# Fitting a nanobody to an ArsR-type protein

A tryptophan sits among tyrosines and glutamines on a strand of the target, an HTH arsR-type domain-containing protein from Corynebacterium. This strand and the nearby helices form the site for a 126-residue nanobody.

Target sequence: MMDDGFMSSTPDPQRDTNSSGQQVGTEERLAAVEARVEALENAASEPSEANGFWVVDTLHKQRDQLPEGSVIFGGDLDAAGGHYSYQWQRPTEVLTDANQWADSFERLTALAHPVRGAILRRLLQSSAQVSDLIAEELVTSTSTAYHHLNALSQAGWIKKSGSGTYEIAPTRVIPLLTIISASEDH

Starting binder: QVQLVESGGGLVQPGGSLRLSCAASGFPDDPFLYYGMGWFRQAPGQGLEAVAAINGFGDSTYYADSVKGRFTISRDNSKNTLYLQMNSLRAEDTAVYYCAASPFGFGFHPDYYDYWGQGTLVTVSS

The predicted pose of the binder on its target:
Amino acid sequence: MMDDGFMSSTPDPQRDTNSSGQQVGTEERLAAVEARVEALENAASEPSEANGFWVVDTLHKQRDQLPEGSVIFGGDLDAAGGHYSYQWQRPTEVLTDANQWADSFERLTALAHPVRGAILRRLLQSSAQVSDLIAEELVTSTSTAYHHLNALSQAGWIKKSGSGTYEIAPTRVIPLLTIISASEDH
Amino acid sequence: QVQLVESGGGLVQPGGSLRLSCAASGFPDDPFLYYGMGWFRQAPGQGLEAVAAINGFGDSTYYADSVKGRFTISRDNSKNTLYLQMNSLRAEDTAVYYCAASPFGFGFHPDYYDYWGQGTLVTVSS
Repeated sequence: MMDDGFMSSTPDPQRDTNSSGQQVGTEERLAAVEARVEALENAASEPSEANGFWVVDTLHKQRDQLPEGSVIFGGDLDAAGGHYSYQWQRPTEVLTDANQWADSFERLTALAHPVRGAILRRLLQSSAQVSDLIAEELVTSTSTAYHHLNALSQAGWIKKSGSGTYEIAPTRVIPLLTIISASEDH
Repeated sequence: QVQLVESGGGLVQPGGSLRLSCAASGFPDDPFLYYGMGWFRQAPGQGLEAVAAINGFGDSTYYADSVKGRFTISRDNSKNTLYLQMNSLRAEDTAVYYCAASPFGFGFHPDYYDYWGQGTLVTVSS
């Protein structure tokens, strides 16, 4: 099983003639070659238009260390009164671990309610107090509001600031939008 | 328990260089490879500022605009060690530098990180 196309070196047999010291010239020559190799390797690792699956190709190159693969998501966006840049990649084995799975579904259960979904969508614009949510008719009463806000807070989706103002937890902005995006009908 | 210990801080002149290290230990279930890492700094009287972040594989990095081109984040997963090479140092780089680790991802917000070191002081002064 001989695969060509691997180590086809094309060093030119022409020798360097301008080196004043052979040891010194050889080391300088090697450094120059190493710099060119590094530049070529960096250029070859860039996505190309012919390969529109650049994220998938990147993950595929990692399969030697992650034989069951991984999932990646990320974002660079403005929402909830802030700017967020976040990337998360997790091995498939970690995501499907029974304990991790159960914890994830507990958090997802908190999202799976029309009123809590509406509250979260509202908080993606800006923070809010309970009075704002009632005035905007997202909840009908203070008691109902706290029921839903407590469920979201216990699951880590939102937090309360010092003045009784609620906001999406900074660590959850991009994950929430990722879940919404993944839930779209195709 | 996960522990992060920074070292390599000190006094350096403007234009000089330092290399910070962060030794990580105590990962009972997940290898260091699974952890996103970051460097943060805090100047006297200021809040935390994100400096640089790196994913578990070390092949995705992000830098604050103020340090881009001067600082290089890297990691050696065989030694459970995170690095920050700081070149062309300026007086405004004077701060306590903190190493941070996240089992879920990496980014530029301190809330992404569950584990923090105690910090190492870098002073840039002539």

Every structure here, and every gain, loss or tie in binding, is computed rather than measured. Each candidate adds a mutation to the working design, the best binder so far, and is compared with it. Numbering runs sequentially along each chain, without an antibody scheme.

## G107Y

Binder Gly107, in the CDR3 loop, grazes target Ser85 and Tyr86. Is G107Y predicted to be the better binder? No, it is predicted to be worse. No reliable pose emerges, perhaps because a ring needs more room than this spot offers.

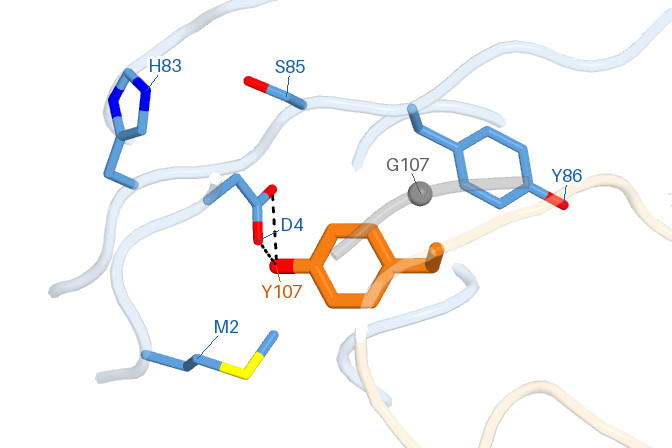
G107Y, with the old residue in gray, the new one in orange, and target residues including Ser85 and Tyr86 in blue. Here and below, any dashes link polar atoms that lie close in one sampled model; the text goes by what most predictions agree on, which may be fewer bonds.

## D30Y

Binder Asp30, in CDR1, has no lasting contact with the target. Should D30Y bind worse than the working design? No, it is expected to bind better, and it is carried forward.

Tyr30 rests against target Val94, plausibly a better partner for a ring than for a charge. The pose also shifts, with binder Phe104 gaining contact with target Pro91 and losing a backbone hydrogen bond to target Trp88.

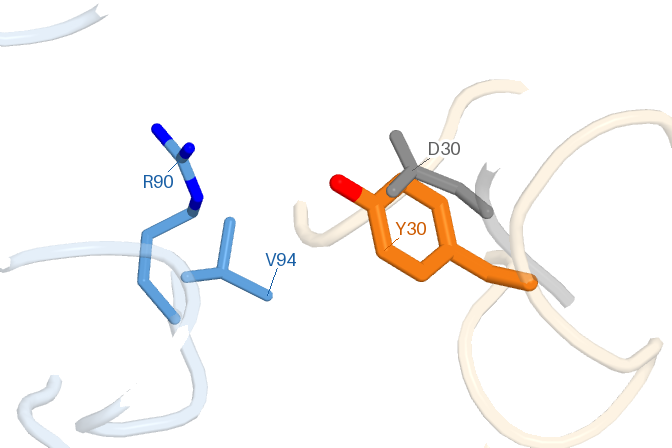
D30Y beside target Arg90 and Val94.

## F104Q

Binder Phe104, in CDR3, nestles against target Trp88, Arg90, Pro91 and Val94, and its backbone hydrogen-bonds to that of target Gln89. Would you keep F104Q or drop it? Drop it; predicted binding suffers badly. The pose becomes uncertain, suggesting that a polar amide cannot replace the ring's packing.

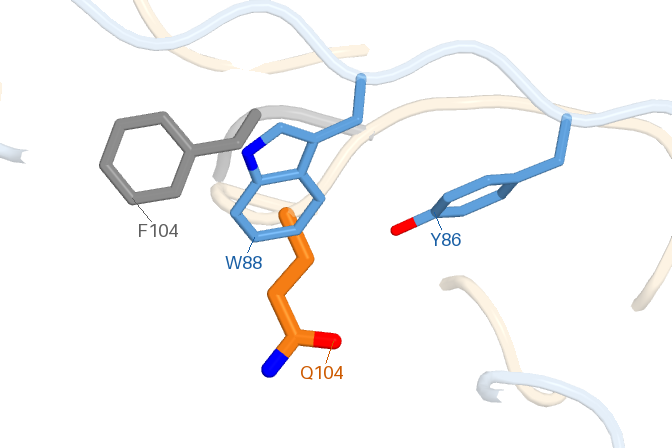
F104Q near target Tyr86 and Trp88, with the old binder laid onto the new pose.

## Y62R

Binder Tyr62, in CDR2, lies against target Ser85. Is Y62R bad news for binding? No, the prediction is neutral, and the working design stands. Arg62 forms a salt bridge with target Asp76 in a shifted pose, apparently trading one interaction for another of similar worth.

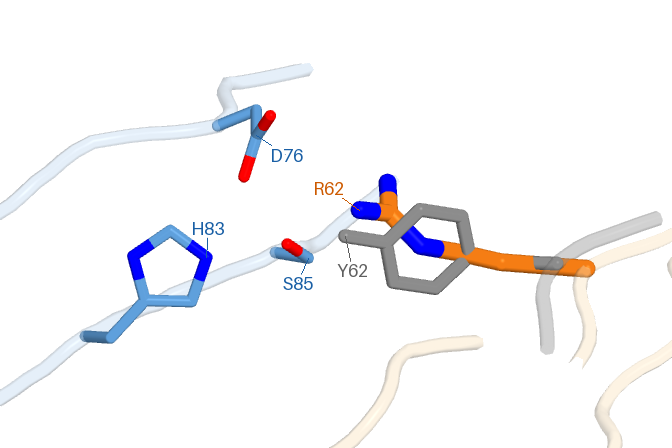
Y62R with target Asp76, His83 and Ser85.

## F106S

Binder Phe106, in CDR3, leans on target Gln87, and their backbones share a hydrogen bond. Is F106S predicted to be the better binder? Yes, and it becomes the working design.

Ser106 keeps the backbone bond, the pose moves, and binder Tyr62 gains a hydrogen bond to target Asp76. A small side chain may let the loop settle more comfortably along the strand.

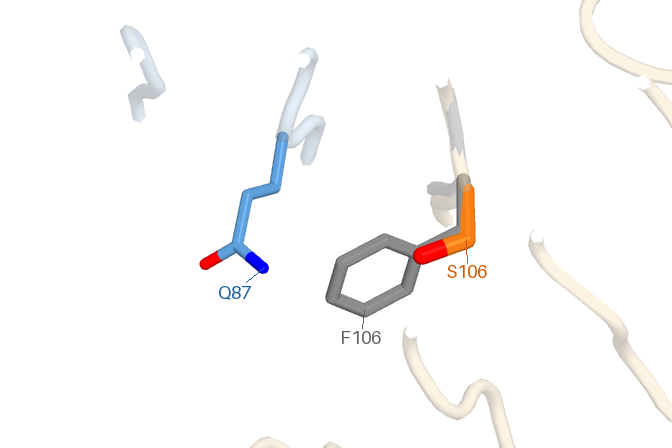
F106S at target Gln87, with the old binder overlaid on the new pose.

## S106Y

Binder Ser106 holds target Gln87 backbone to backbone. Should we expect S106Y to bind worse? Yes, far worse. The candidate cannot be placed with confidence. Since serine outranks both phenylalanine and tyrosine, aromatic bulk seems unwelcome here.

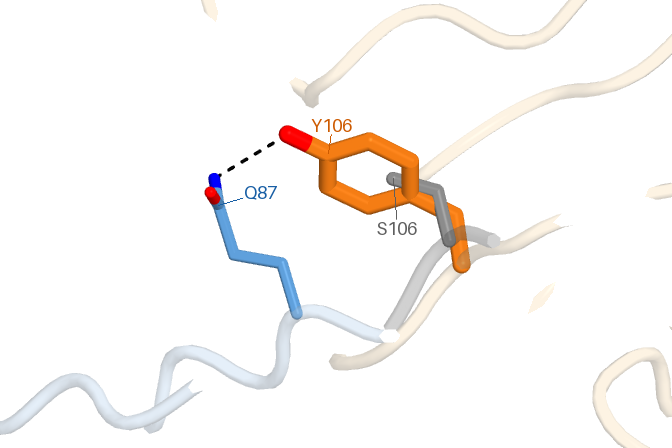
S106Y next to target Gln87.

## Y30N

In the current pose, binder Tyr30 only brushes target Val94. Would you keep Y30N or drop it? Drop it; modelled binding weakens. Asn30, like the original aspartate, finds no steady partner, so even light contact from a longer, less polar side chain appears useful.

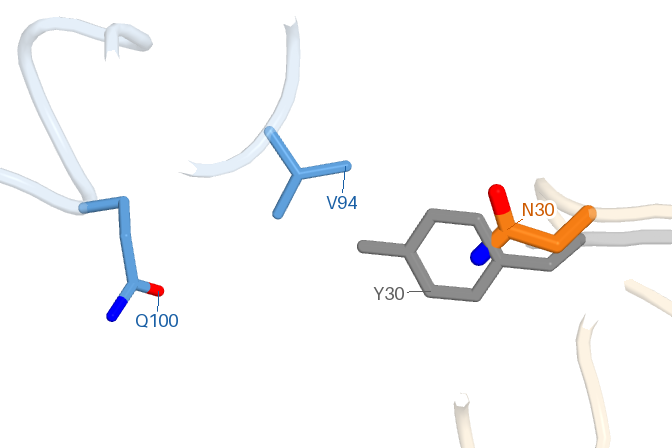
Y30N with target Val94 and Gln100.

## G107A

Binder Gly107 still skims target Ser85 and Tyr86. Is G107A, just an added methyl group, bad news? Yes, predicted binding falls sharply.

Ala107 presses on target Tyr86, the pose shifts, and binder Tyr112 exchanges contact with target Thr171 for target Trp88. The loop probably needs glycine's tiny size or its unusual backbone freedom.

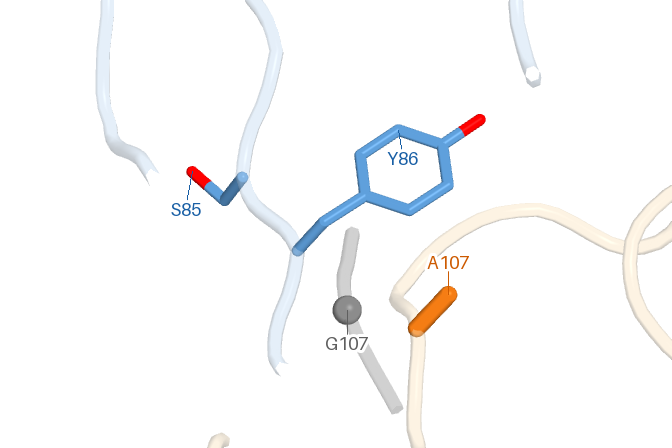
G107A beside target Ser85 and Tyr86.

## N55L

Binder Asn55, in CDR2, lightly touches target Gln62, Gln87 and Gln89. Is N55L predicted to be the better binder? No, it ranks lower.

Leu55 packs against target Gln87, binder Phe57 trades target Gln65 for Gln89, and binder Tyr62 loses its bond to target Asp76. A hydrophobic side chain may sit poorly among these amides.

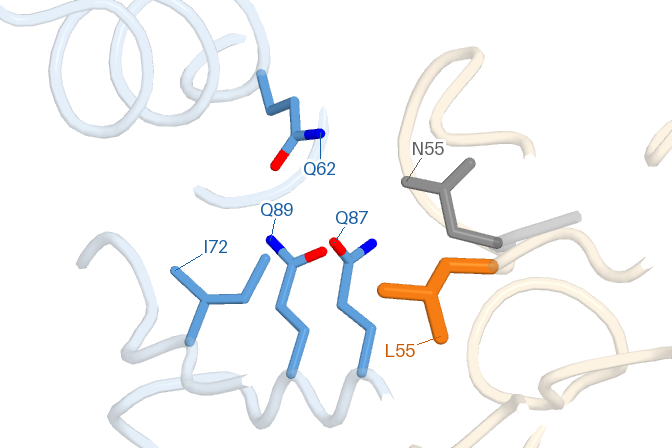
N55L among target Gln62, Ile72, Gln87 and Gln89.

## G107H

G107H puts a polar ring where binder Gly107 just reaches target Ser85 and Tyr86. Should it bind worse than the working design? Yes, the predicted loss is large. There is no dependable pose to inspect, but tyrosine, alanine and histidine all point to a position with no tolerance for a side chain.

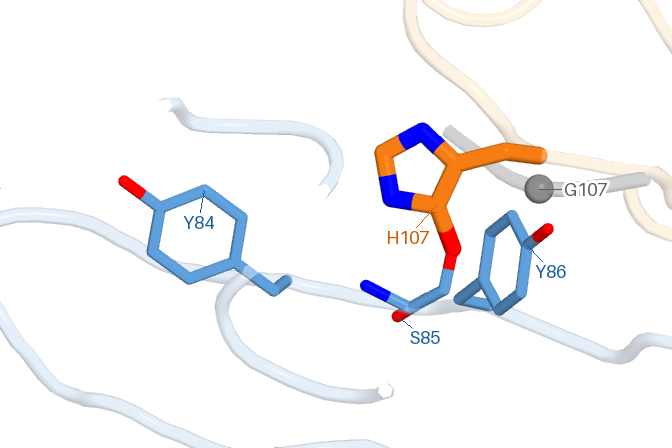
G107H with target Tyr84, Ser85 and Tyr86.

## H109T

Binder His109, in CDR3, rests on target Pro170. Would you keep H109T or drop it? Either way; computed binding hardly moves, and histidine stays.

Thr109 meets target Tyr84 and hydrogen-bonds to the backbone of target Ser85. Binder Gly105, Asp111 and Tyr112 gain contacts while binder Leu33 and Tyr62 lose some, so the changes may cancel.

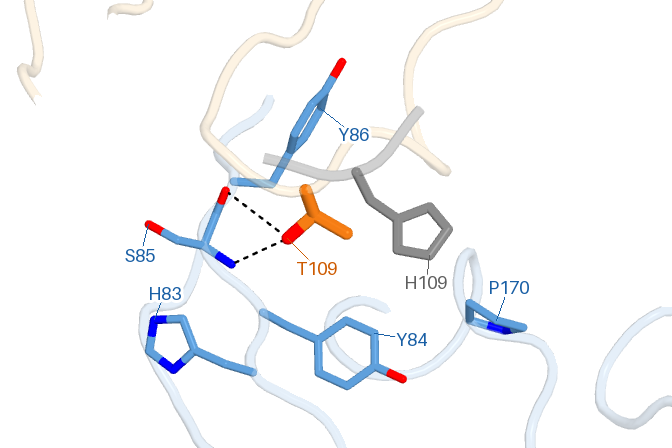
H109T with target Tyr84, Ser85 and Pro170.

## F104L

The ring of binder Phe104 now lies against target Trp88, Gln89, Arg90, Pro91 and Val94. Is F104L bad news for binding? Yes, the prediction drops steeply.

Leu104 keeps packing only with target Trp88 and Arg90, and makes a backbone hydrogen bond to Trp88. New hydrogen bonds from binder Tyr34 to target Glu93 and binder Pro103 to target Arg90 do not compensate. Hydrophobicity alone seems insufficient without the broad, flat ring.

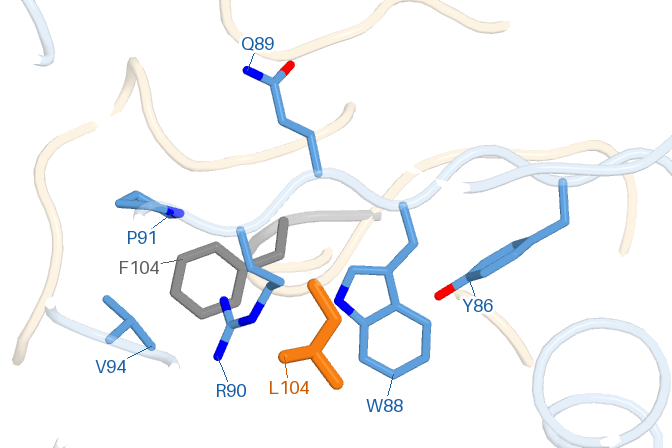
F104L amid target Trp88, Gln89, Arg90, Pro91 and Val94.

## Y62S

Binder Tyr62 hydrogen-bonds to target Asp76 and Ser85 and packs against the latter. Is Y62S predicted to be the better binder? No, it is comparable, and tyrosine remains. Ser62 makes no persistent contact, which suggests that these interactions contribute little overall.

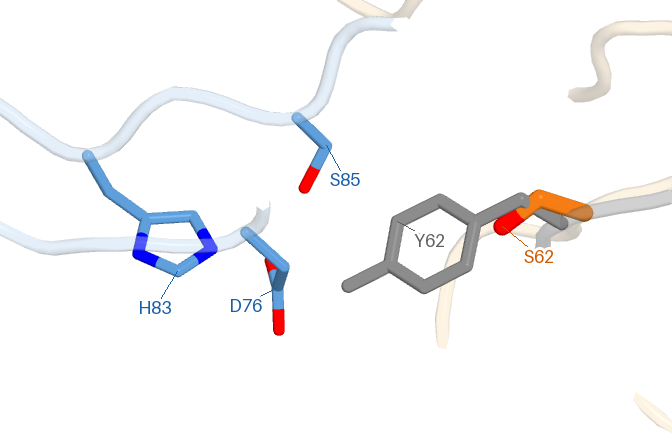
Y62S near target Asp76, His83 and Ser85.

## Y34W

Binder Tyr34, in CDR1, sits against target Leu66 and Pro91. Should Y34W bind worse? No, it is expected to bind about as well, leaving the working design unchanged. Trp34 keeps both contacts and adds target Gln89, so either aromatic side chain appears able to cover this nonpolar patch.

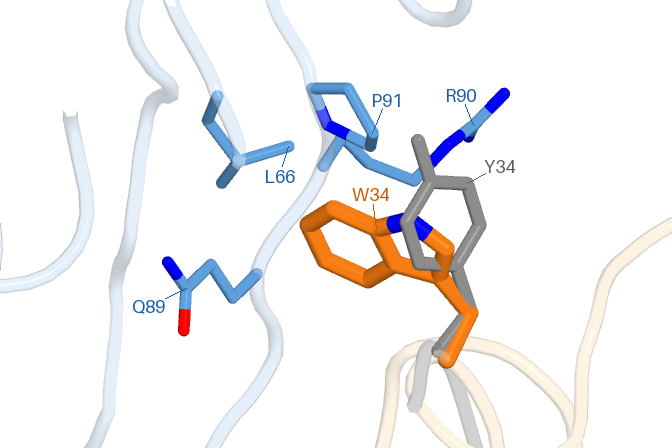
Y34W with target Leu66, Gln89 and Pro91.

## P103F

Binder Pro103, in CDR3, makes glancing contact with target Trp88. Would you keep P103F or drop it? Drop it; predicted binding suffers.

Phe103 reaches target Arg90 and Val94 and makes a backbone hydrogen bond to target Trp88, while binder Tyr34 bonds to target Glu93. However, binder Phe104 comes off target Trp88, and binder Tyr62 loses target Asp76. The new ring may compete with its neighbour, or the loop may miss proline's stiffness.

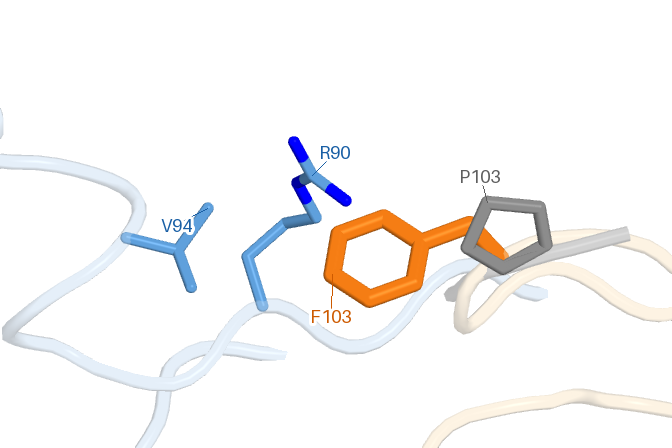
P103F beside target Arg90 and Val94.

## F104S

Binder Phe104 spans target Trp88 through Pro91, along with Val94. Is F104S bad news? Yes, modelled binding is far weaker. No trustworthy pose results, and as with glutamine and leucine, the likely cause is the missing aromatic surface.

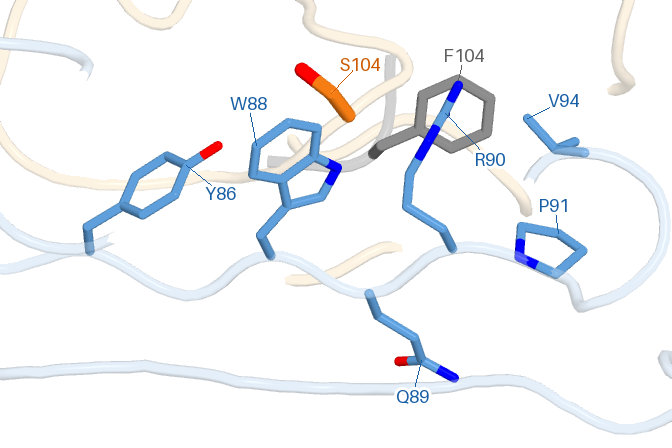
F104S with target Trp88, Gln89, Arg90, Pro91 and Val94.

## F108N

Binder Phe108, in CDR3, engages target Ser85 only through a hydrogen bond between backbones. Is F108N predicted to be the better binder? Yes, and the mutation joins the working design.

Asn108 retains that bond, adds hydrogen bonds to the backbone of target His83 and Ser85, and fits against target Tyr84 and Ser85. Its amide probably satisfies exposed backbone groups as a phenyl ring cannot, outweighing the lost bond between binder Tyr62 and target Asp76.

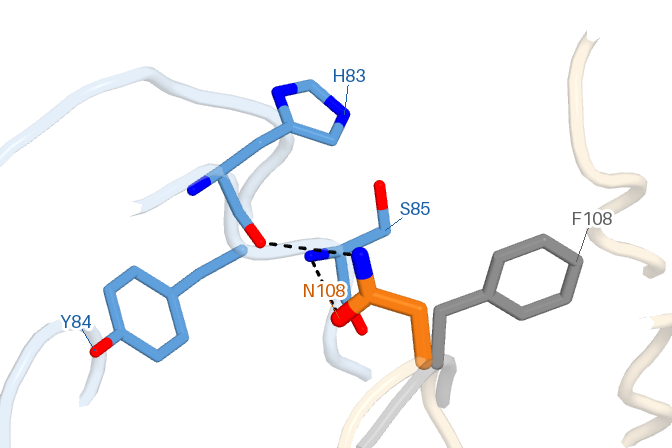
F108N alongside target His83, Tyr84 and Ser85.

## Y34P

Binder Tyr34 still covers target Leu66 and Pro91. Should Y34P bind worse than the working design? Yes, it is predicted to be far worse.

Pro34 has no stable contact, binder Leu33 moves from target Gln65 to Gln89, and binder Phe104 loses its packing with target Gln89 and Pro91. Proline removes the aromatic face that tryptophan preserves and may also distort the loop.

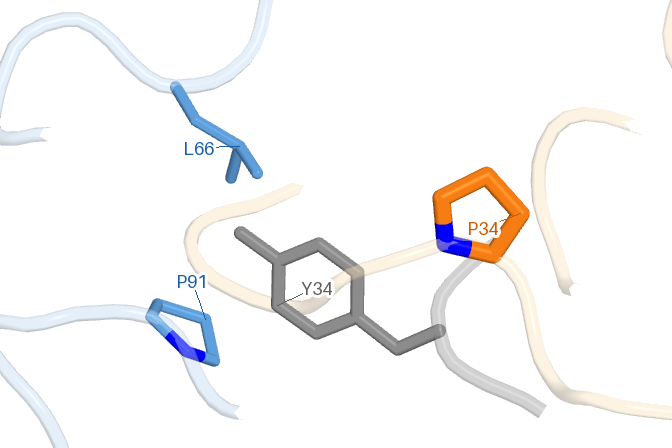
Y34P near target Leu66 and Pro91.

## What this target wants from a binder

The best design overall carries D30Y, F106S and F108N, and is predicted to bind far better than the start, with a confidently modelled interface.

Final binder: QVQLVESGGGLVQPGGSLRLSCAASGFPDYPFLYYGMGWFRQAPGQGLEAVAAINGFGDSTYYADSVKGRFTISRDNSKNTLYLQMNSLRAEDTAVYYCAASPFGSGNHPDYYDYWGQGTLVTVSS

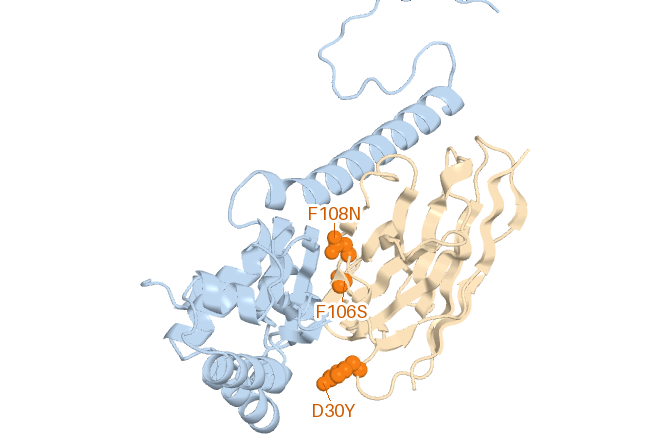
The whole final complex, with the target pale blue, the binder pale orange, and side chains that differ from the start as orange spheres.

The predictions favor a CDR3 that pairs its backbone with the target strand at Ser85, Gln87 and Gln89. Along that binder loop, they favor phenylalanine at 104 for the surface around target Trp88 and Pro91, a small serine at 106, glycine at 107, and a hydrogen-bonding asparagine at 108. In CDR1, they favor aromatics at 30 and 34, facing target Val94 and the Leu66–Pro91 patch respectively.

Binder positions 62 and 109 tolerate the substitutions tried. Other modelled contacts remain untested, including binder Phe57 against target Gln62, Gln65 and Leu66, and the salt bridge from binder Asp111 to target Lys159.

The predictions argue against giving the binder any side chain at 107, an aromatic ring at 103 or 106, leucine at 55, proline at 34, or a nonaromatic residue at 104. They also caution against adding a contact at the expense of neighbouring ones.